# Substitutions in a nanobody against a Methylobacterium DUF6894 domain-containing protein

Target sequence: MRFHFDLTDGRTTMSDVKGAEAADLGQAIDQAELVIEELRGAGELLDVDGPWDLLIRDAEGRVLHRMPVVRTD

Starting nanobody (VHH): QVQLQESGGGLVQAGDSLRLSCTTSGSTSSIRAMGWFRQAPGEEREFGASINRRDMVNYADSVKGRFTISRDNAKNTVYLQMNSLKAEDTAVYYCAAALRGGLRGLENADYWGQGTQVTVSS

Folding the sequences together gives this model.
């Protein structure tokens, strides 16, 4: 199945066009955690005010899961 | 050092399409995000679209659904496909690159192209 990993603060959304293959939502969540760590290590999350969430969408655009990435201070 | 070169601008009619290209050279592995801004005469430069290293994209509301940003890493090129062009899309379009903070880091982009003129007549 194809899943998409979007980032949003409720106003701005960074949309994942390509997505990634995973067998199920559980594997998609594991991949999403790797995406978050990659973004953090790459400095993509510097200079952003929170909160930001990562959304896992299916191919129809339905949001299946939400994960915090940058917390509100 | 990173250098950006835009191409593909021109004069078109309302409703037409154009595709802009931005070719990068130099130390491109350090780029975290690239995008397009535009500036009409007498106006502030405004965000249009961005793409990060994970191919996540963001669009300004004014262009969402009409513009598509994409990347070809083999050619070190970022594209802006502009469809359904309107007179209000007339502007100089600038390619920009950021080394950090890619989500909103393009408002503090580290490198800018010289710009390419897009003119949409009605």
């Amino acid at each position: 199945m194809r899943f998409h990993f979007d980032l949003t603060d409720g106003r701005t959304t960074m949309s994942d066009v390509k997505g990634a293959e995973a067998a199920d939502l559980g594997q998609a969540i594991d991949q999403a955690e790797l995406v978050i760590e990659e973004l953090r290590g790459a400095g993509e999350l510097l200079d952003v005010d929170g909160p930001w969430d990562l959304l896992i969408r299916d191919a129809e655009g339905r949001v299946l899961h939400r994960m915090p990435v940058v917390r509100t201070d | 050092q990173v250098q950006l070169q835009e191409s593909g601008g021109g004069l078109v009619q309302a409703g037409d399409s154009l595709r802009l290209s931005c070719t990068t050279s130099g130390s491109t592995s350090s780029i975290r995000a690239m995008g397009w801004f535009r500036q009409a005469p007498g106006e502030e430069r405004e965000f249009g679209a961005s793409i990060n290293r994970r191919d996540m994209v963001n669009y300004a509301d004014s262009v969402k659904g009409r513009f598509t940003i994409s990347r070809d890493n083999a050619k070190n090129t970022v594209y802006l496909q502009m469809n359904s062009l309107k007179a209000e899309d007339t502007a100089v379009y600038y390619c920009a690159a950021a080394l950090r903070g890619g989500l909103r880091g393009l408002e503090n982009a580290d490198y800018w192209g010289q710009g390419t003129q897009v003119t949409v007549s009605s």

The site comprised target strands and loops spanning Phe5 to Lys18, helices and loops from Val35 to Asp49, and the loop residue Trp52. The starting nanobody engaged it mainly through CDR2, assisted by CDR1 and CDR3. All structures and binding effects were computed and would need testing by experiment.

Each mutant was built on and compared with the template, the best design at that point. Substituted residues always belong to the nanobody, and numbering is sequential along each chain.

## Arg32 to Ser, Ser50 to Asp

Arg32 (CDR1) hydrogen-bonded to the target's Ala42 backbone, and Ser50 (CDR2) grazed its Met14. Computed binding held steady, and the template was kept. Ser32 only brushed target Glu44 and Asp50 remained peripheral, suggesting that the Ala42 bond was dispensable.

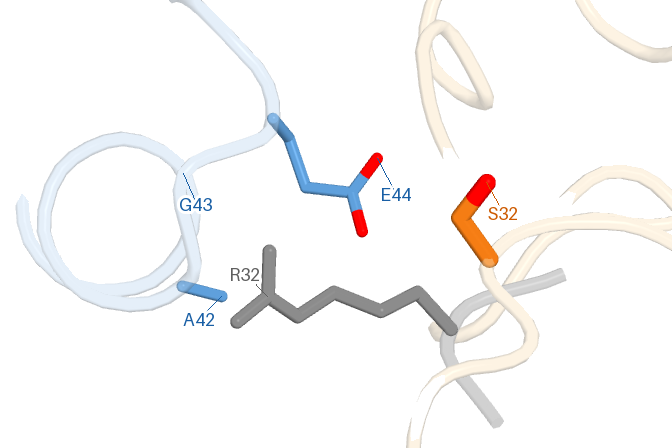
Arg32 (old side chain, gray) to Ser (new, orange), with target Ala42, Gly43 and Glu44 in blue. Dashes in these pictures mark polar contacts in a single prediction; the text counts only contacts that most of the models share.

## Arg32 to Leu, Arg54 to Leu

Arg32 contacted target Ala42, while Arg54 (CDR2) lay against the target helix at Val35 and formed a salt bridge with Glu38. Computed binding went down. The mutant could not be placed reliably, possibly because leucine cannot pair with glutamate's charge.

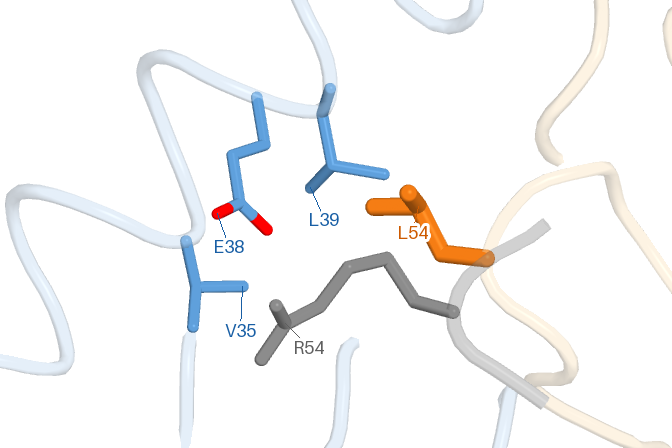
Arg54 to Leu, with target Val35, Glu38 and Leu39.

## Asn58 to Ser, Leu103 to Tyr

Asn58 (CDR2) touched target Met14, and Leu103 (CDR3) sat among target Met14, Val48 and Trp52. There was little change in computed binding, so the template stayed. Ser58 hydrogen-bonded to the target's Thr13 backbone and Tyr103 traded target Val48 and Trp52 for Thr12; gains and losses may have cancelled.

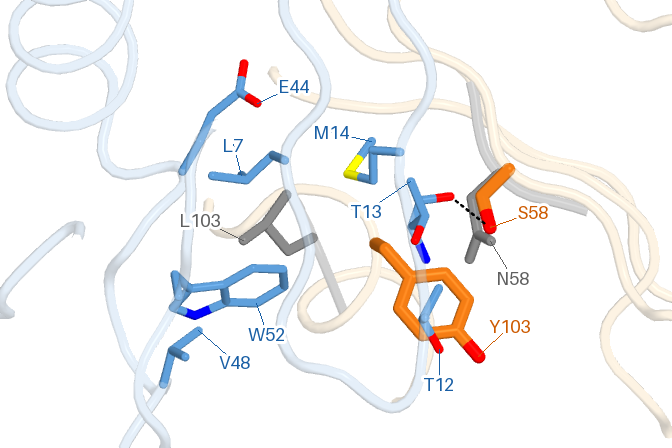
Leu103 to Tyr and Asn58 to Ser, with target Thr12, Thr13, Met14 and Trp52.

## Met56 to Ser, Leu103 to Phe

Met56 (CDR2) nestled among target Leu7, Met14, Ser15, Asp16 and Leu39, and Leu103 covered the neighbouring hydrophobic patch. The pair sent computed binding down. No dependable complex emerged, plausibly because small, polar serine left methionine's pocket empty, although phenylalanine may have contributed.

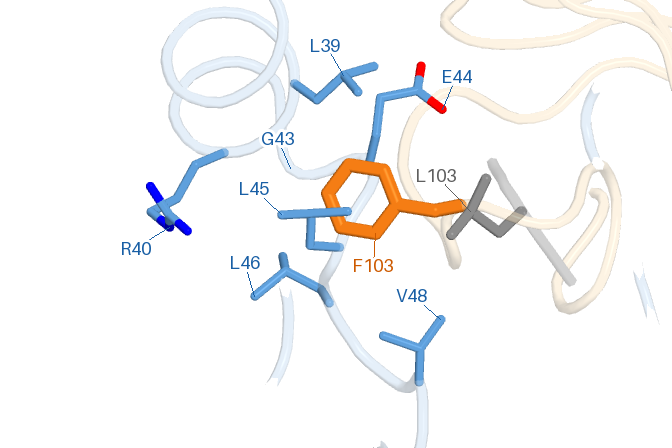
Leu103 to Phe, laid onto the template's pose, with target Leu39, Glu44, Leu45 and Val48.

## Asp55 to Ser, Leu103 to Val

Asp55 (CDR2) formed a salt bridge with target Lys18; Leu103 touched target Met14, Val48 and Trp52. Computed binding stayed level, and neither substitution was kept. Ser55 lost the bridge, while Val103 met target Leu7, Met14 and Trp52, a patch that apparently tolerated a smaller hydrophobic residue.

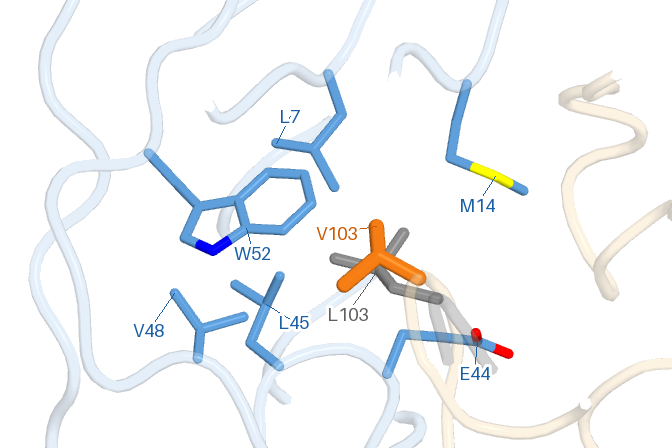
Leu103 to Val, with target Leu7, Met14, Val48 and Trp52.

## Ser30 to Gly, Asn58 to Ala

Ser30 (CDR1) had no persistent target contact, and Asn58 rested on target Met14. With computed binding essentially unchanged, the template stood. Gly30 remained unengaged and Ala58 only skimmed target Thr13 and Met14, implying that asparagine had added little.

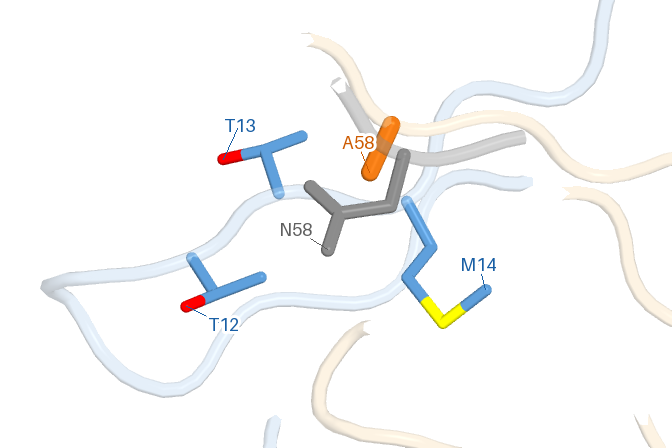
Asn58 to Ala, with target Thr12, Thr13 and Met14.

## Asn58 to Met, Arg100 to Lys

Asn58 adjoined target Met14, while Arg100 (CDR3) grazed target Gly43 and Leu46. Computed binding scarcely moved, and the pair was not retained. Lys100 made no lasting contact; Met58 additionally reached target Thr12, without evident net benefit.

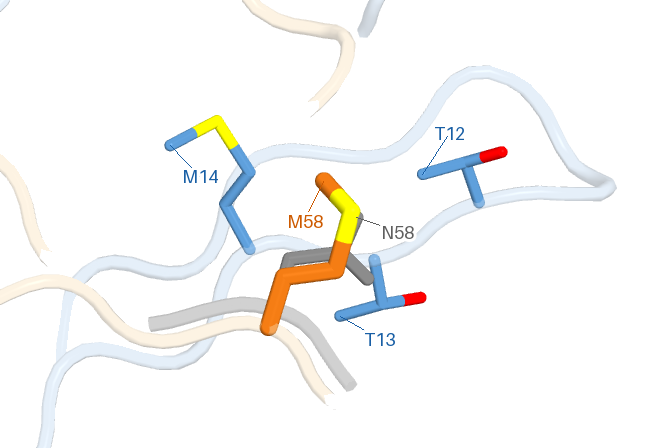
Asn58 to Met, with target Thr12, Thr13 and Met14.

## Asn52 to Ser, Val57 to Ile

In CDR2, Asn52 lightly touched target Met14, Leu39 and Glu44. Val57 paired backbone to backbone with target Ser15 and also met Val17. Computed binding went down, and the nanobody's placement became uncertain. Either substitution might have disturbed the pairing with the target strand.

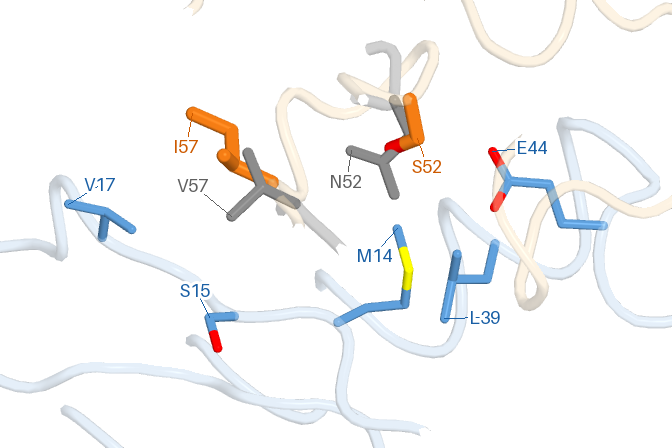
Val57 to Ile and Asn52 to Ser, with target Met14, Ser15, Val17 and Glu44.

## Asn58 to Ile, Leu103 to Arg

Both original residues touched target Met14, and Leu103 also reached target Val48 and Trp52. Computed binding went up sharply, making this mutant the template.

Ile58 lay against target Thr12 and Met14, whereas Arg103 merely brushed Thr12. Nanobody Asn52 gained a hydrogen bond to target Glu44, and nanobody Arg104 switched its salt bridge from target Asp9 to Asp49. Better strand packing and added positive charge near an acidic surface may both have helped, but their effects were not separated.

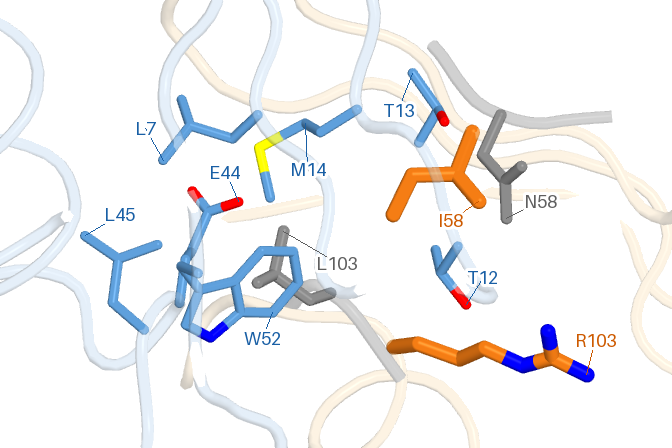
Leu103 to Arg and Asn58 to Ile, with target Thr12, Met14, Glu44 and Trp52.

## Arg54 to Lys, Arg104 to Leu

Arg54 formed a salt bridge with target Glu38, as Arg104 (CDR3) did with target Asp49. Computed binding went down steeply. The nanobody shifted and its Asn52 lost the bond to target Glu44. Lys54 kept its bridge but Leu104 disengaged, making the lost Asp49 pairing the likelier cause.

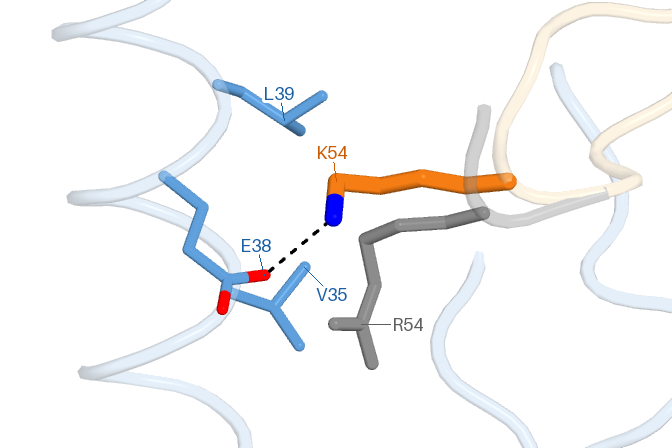
Arg54 to Lys, with target Val35, Glu38 and Leu39.

## Arg32 to Asn, Arg100 to Gly

Arg32 leaned on target Ala42, and Arg100 had no stable partner. Together the substitutions moved computed binding up, and both entered the template. Asn32 hydrogen-bonded to target Glu44, while Gly100 grazed target Ala42. The new bond, or glycine's backbone freedom, could explain the gain.

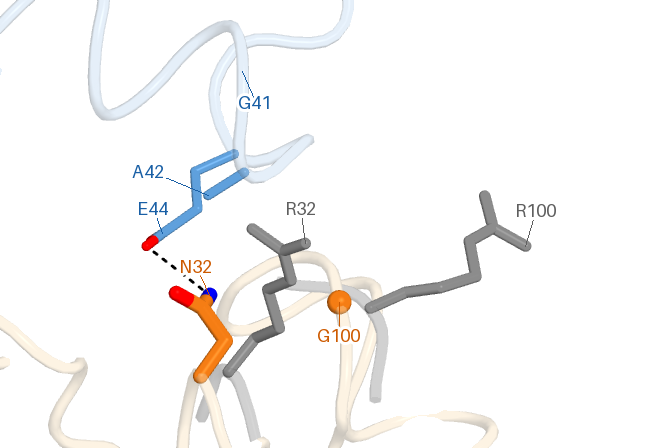
Arg32 to Asn and Arg100 to Gly, with target Gly41, Ala42 and Glu44.

## Met56 to Ala, Arg104 to Ser

Met56 contacted target Met14, Asp16 and Leu39, and Arg104 paired with target Asp49. Shortening both took computed binding far down. No reliable arrangement was found, probably because a hydrophobic anchor and a salt bridge were removed together.

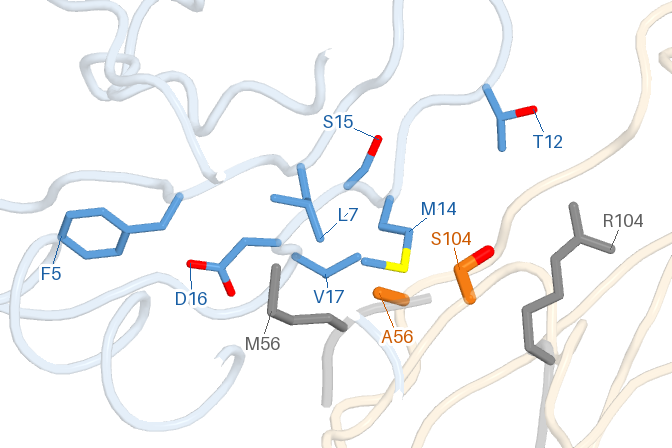
Met56 to Ala and Arg104 to Ser, with target Phe5, Leu7, Thr12, Met14 and Asp16.

## Asn52 to His, Ile58 to Leu

Asn52 hydrogen-bonded to target Glu44, and Ile58 covered target Thr12 and Met14. Computed binding went down markedly. His52 kept the Glu44 bond, but nanobody Asn32 lost its own, and Leu58 exchanged target Thr12 for Thr13. These modest changes did not fully explain the drop; side-chain shape may have mattered.

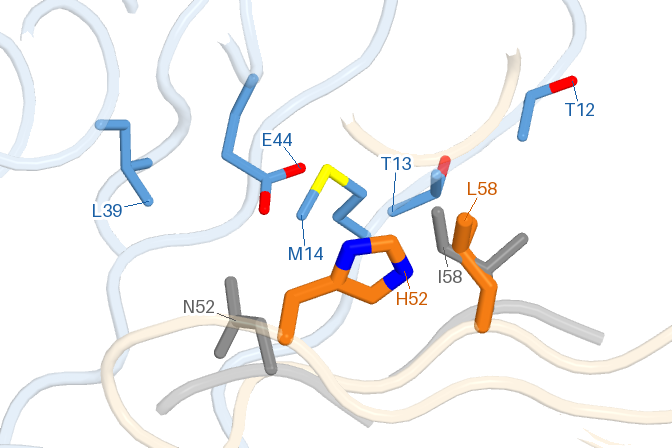
Ile58 to Leu and Asn52 to His, with target Thr12, Thr13, Met14 and Glu44.

## Met56 to Tyr, Gly102 to Ser

Met56 lay among target Met14, Asp16 and Leu39, while Gly102 (CDR3) skimmed target Gly43 and Glu44. Computed binding went up, and the mutant became the template.

Tyr56 kept methionine's contacts, added target Phe5, Leu7 and Ser15, and hydrogen-bonded to the Phe5 backbone. Ser102 bonded to target Glu44 through backbone and side chain, and nanobody Arg103 gained a salt bridge to target Asp49. The ring probably filled the pocket more fully while serine secured CDR3, though neither was tested alone.

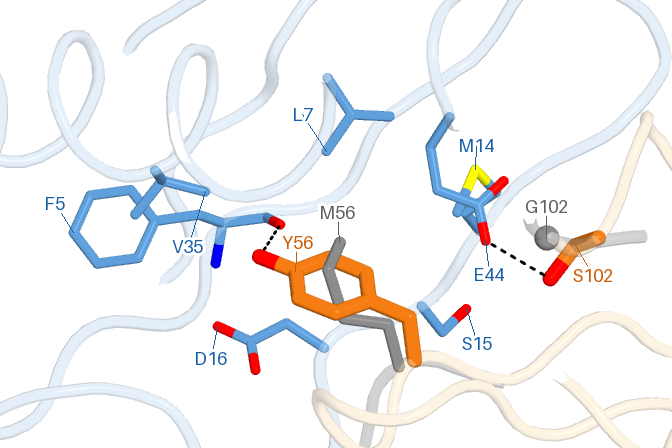
Met56 to Tyr and Gly102 to Ser, with target Phe5, Leu7, Met14 and Glu44.

## Gly101 to Ser, Leu106 to Lys

In CDR3, Gly101 brushed target Ala42, Gly43 and Glu44; Leu106 had no consistent contact. Computed binding went a long way down. The nanobody moved, leaving Ser101 near target Gly41 and Lys106 near target Asp47, and its Ser102 lost hold of target Glu44. Distortion of the loop was a plausible cause.

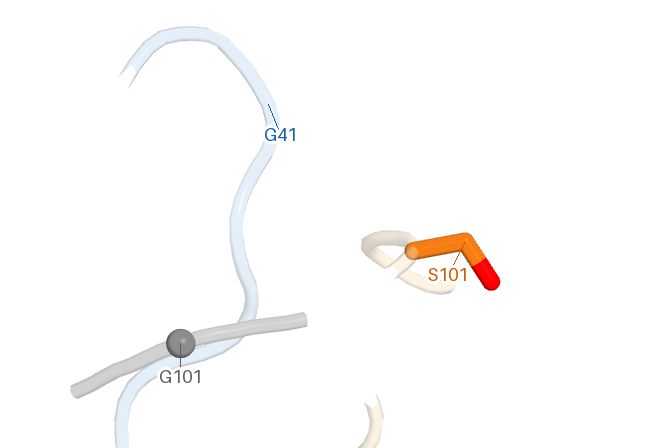
Gly101 to Ser, with the template laid onto the mutant's pose beside target Gly41.

## Gly101 to Ser, Gly105 to Trp

Gly101 bordered target Ala42 through Glu44, whereas Gly105 (CDR3) was unengaged. This pair drove computed binding sharply down. Ser101 stayed marginal and Trp105 found no partner, while nanobody Arg103 and Arg104 lost packing against target Leu46 and Asp49, respectively. Replacing the glycines may have reshaped CDR3.

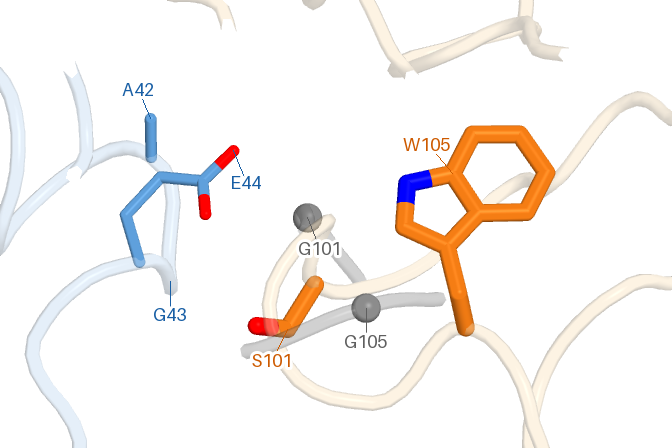
Gly101 to Ser and Gly105 to Trp, with target Ala42, Gly43 and Glu44.

## Gly101 to Ser, Glu107 to Ala

Gly101 grazed the same target stretch, and Glu107 (CDR3) sat near the like charge of target Asp49. Computed binding went down. The contacts did not explain this, since Ser101 gained a hydrogen bond to target Glu44 and Ala107 removed the repulsion. Position 101 may need glycine's flexibility.

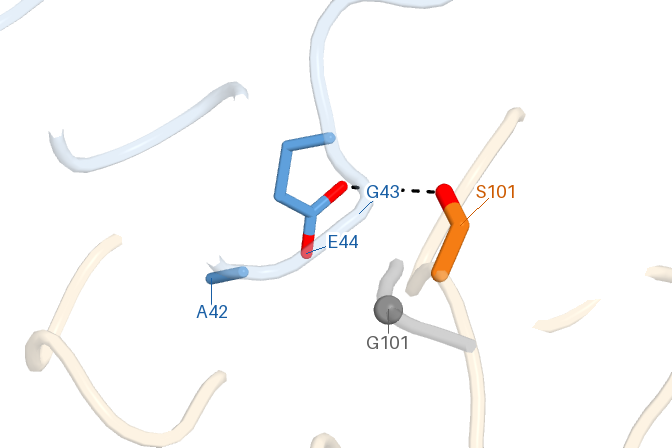
Gly101 to Ser, with target Ala42, Gly43 and Glu44.

## Leu99 to Ala, Gly105 to Trp

Neither CDR3 residue touched the target consistently. Computed binding went down substantially. The replacements were also unengaged, but nanobody Arg103 left target Leu46 and Asp49 for Asp9, suggesting an indirect effect through loop shape.

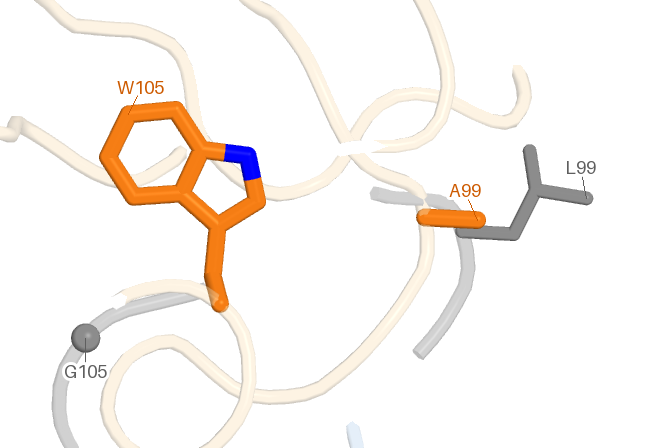
Leu99 to Ala and Gly105 to Trp, with no target residue close enough to draw.

## Arg54 to Leu, Arg104 to Asn

Arg54 formed a salt bridge with target Glu38 and rested against target Leu39, while Arg104 bridged to target Asp49 and lay along target Thr12 and Trp52. With both replaced, computed binding went down steeply. The mutant could not be positioned with any certainty, probably because neither neutral side chain could restore a salt bridge to these acidic residues.

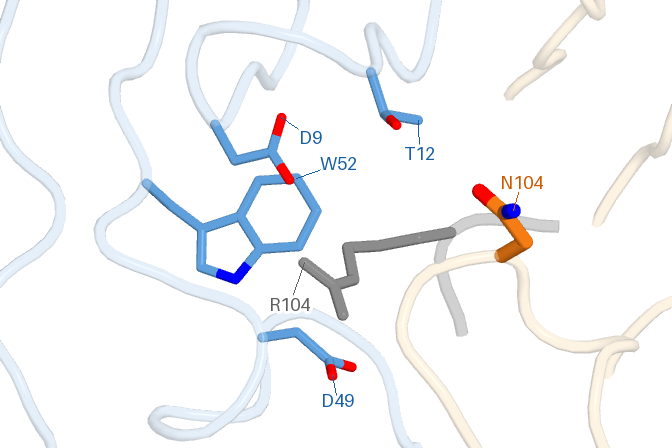
Arg104 to Asn, laid onto the template's pose, with target Asp9, Thr12, Asp49 and Trp52.

## The final design and what the predictions favor

The best design combined Asn58 to Ile, Leu103 to Arg, Arg32 to Asn, Arg100 to Gly, Met56 to Tyr and Gly102 to Ser. Its computed binding was far above that of the starting nanobody, and its interface was confidently predicted.

Final sequence: QVQLQESGGGLVQAGDSLRLSCTTSGSTSSINAMGWFRQAPGEEREFGASINRRDYVIYADSVKGRFTISRDNAKNTVYLQMNSLKAEDTAVYYCAAALGGSRRGLENADYWGQGTQVTVSS

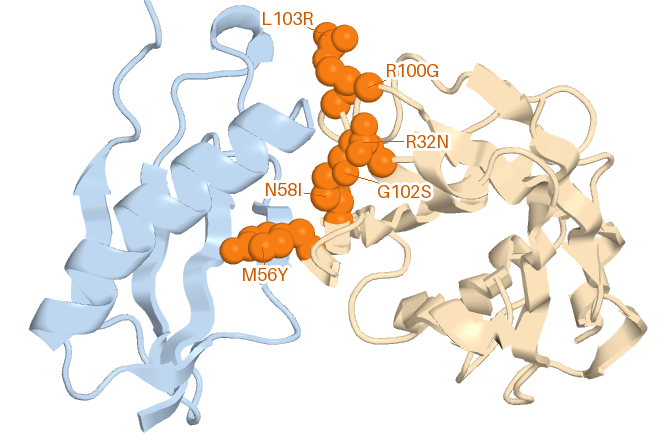
The final complex, with the target pale blue, the nanobody pale orange and substituted side chains as orange spheres.

The predictions favor a CDR2 that pairs with the target's Ser15 and Val17 backbone through nanobody Val57 and Asp55. Position 56 suits a large, mostly hydrophobic residue, with tyrosine filling the pocket formed by target Phe5, Leu7, Met14 and Leu39 and bonding to the backbone there. Position 58 suits isoleucine over target Thr12 and Met14.

Around this core, they favor partners for the target's acidic residues: a positive side chain at nanobody position 54 for Glu38, compact hydrogen-bond donors at 52 and 102 (asparagine and serine) for Glu44, and arginines at 103 and 104 for Asp49.

They disfavor small residues at 56, uncharged residues at 54 or 104, and replacement of Gly101 or Gly105, and even conservative changes among 52, 57 and 58 could lower computed binding. Because every mutant carried two substitutions, these single-position preferences remain inferences.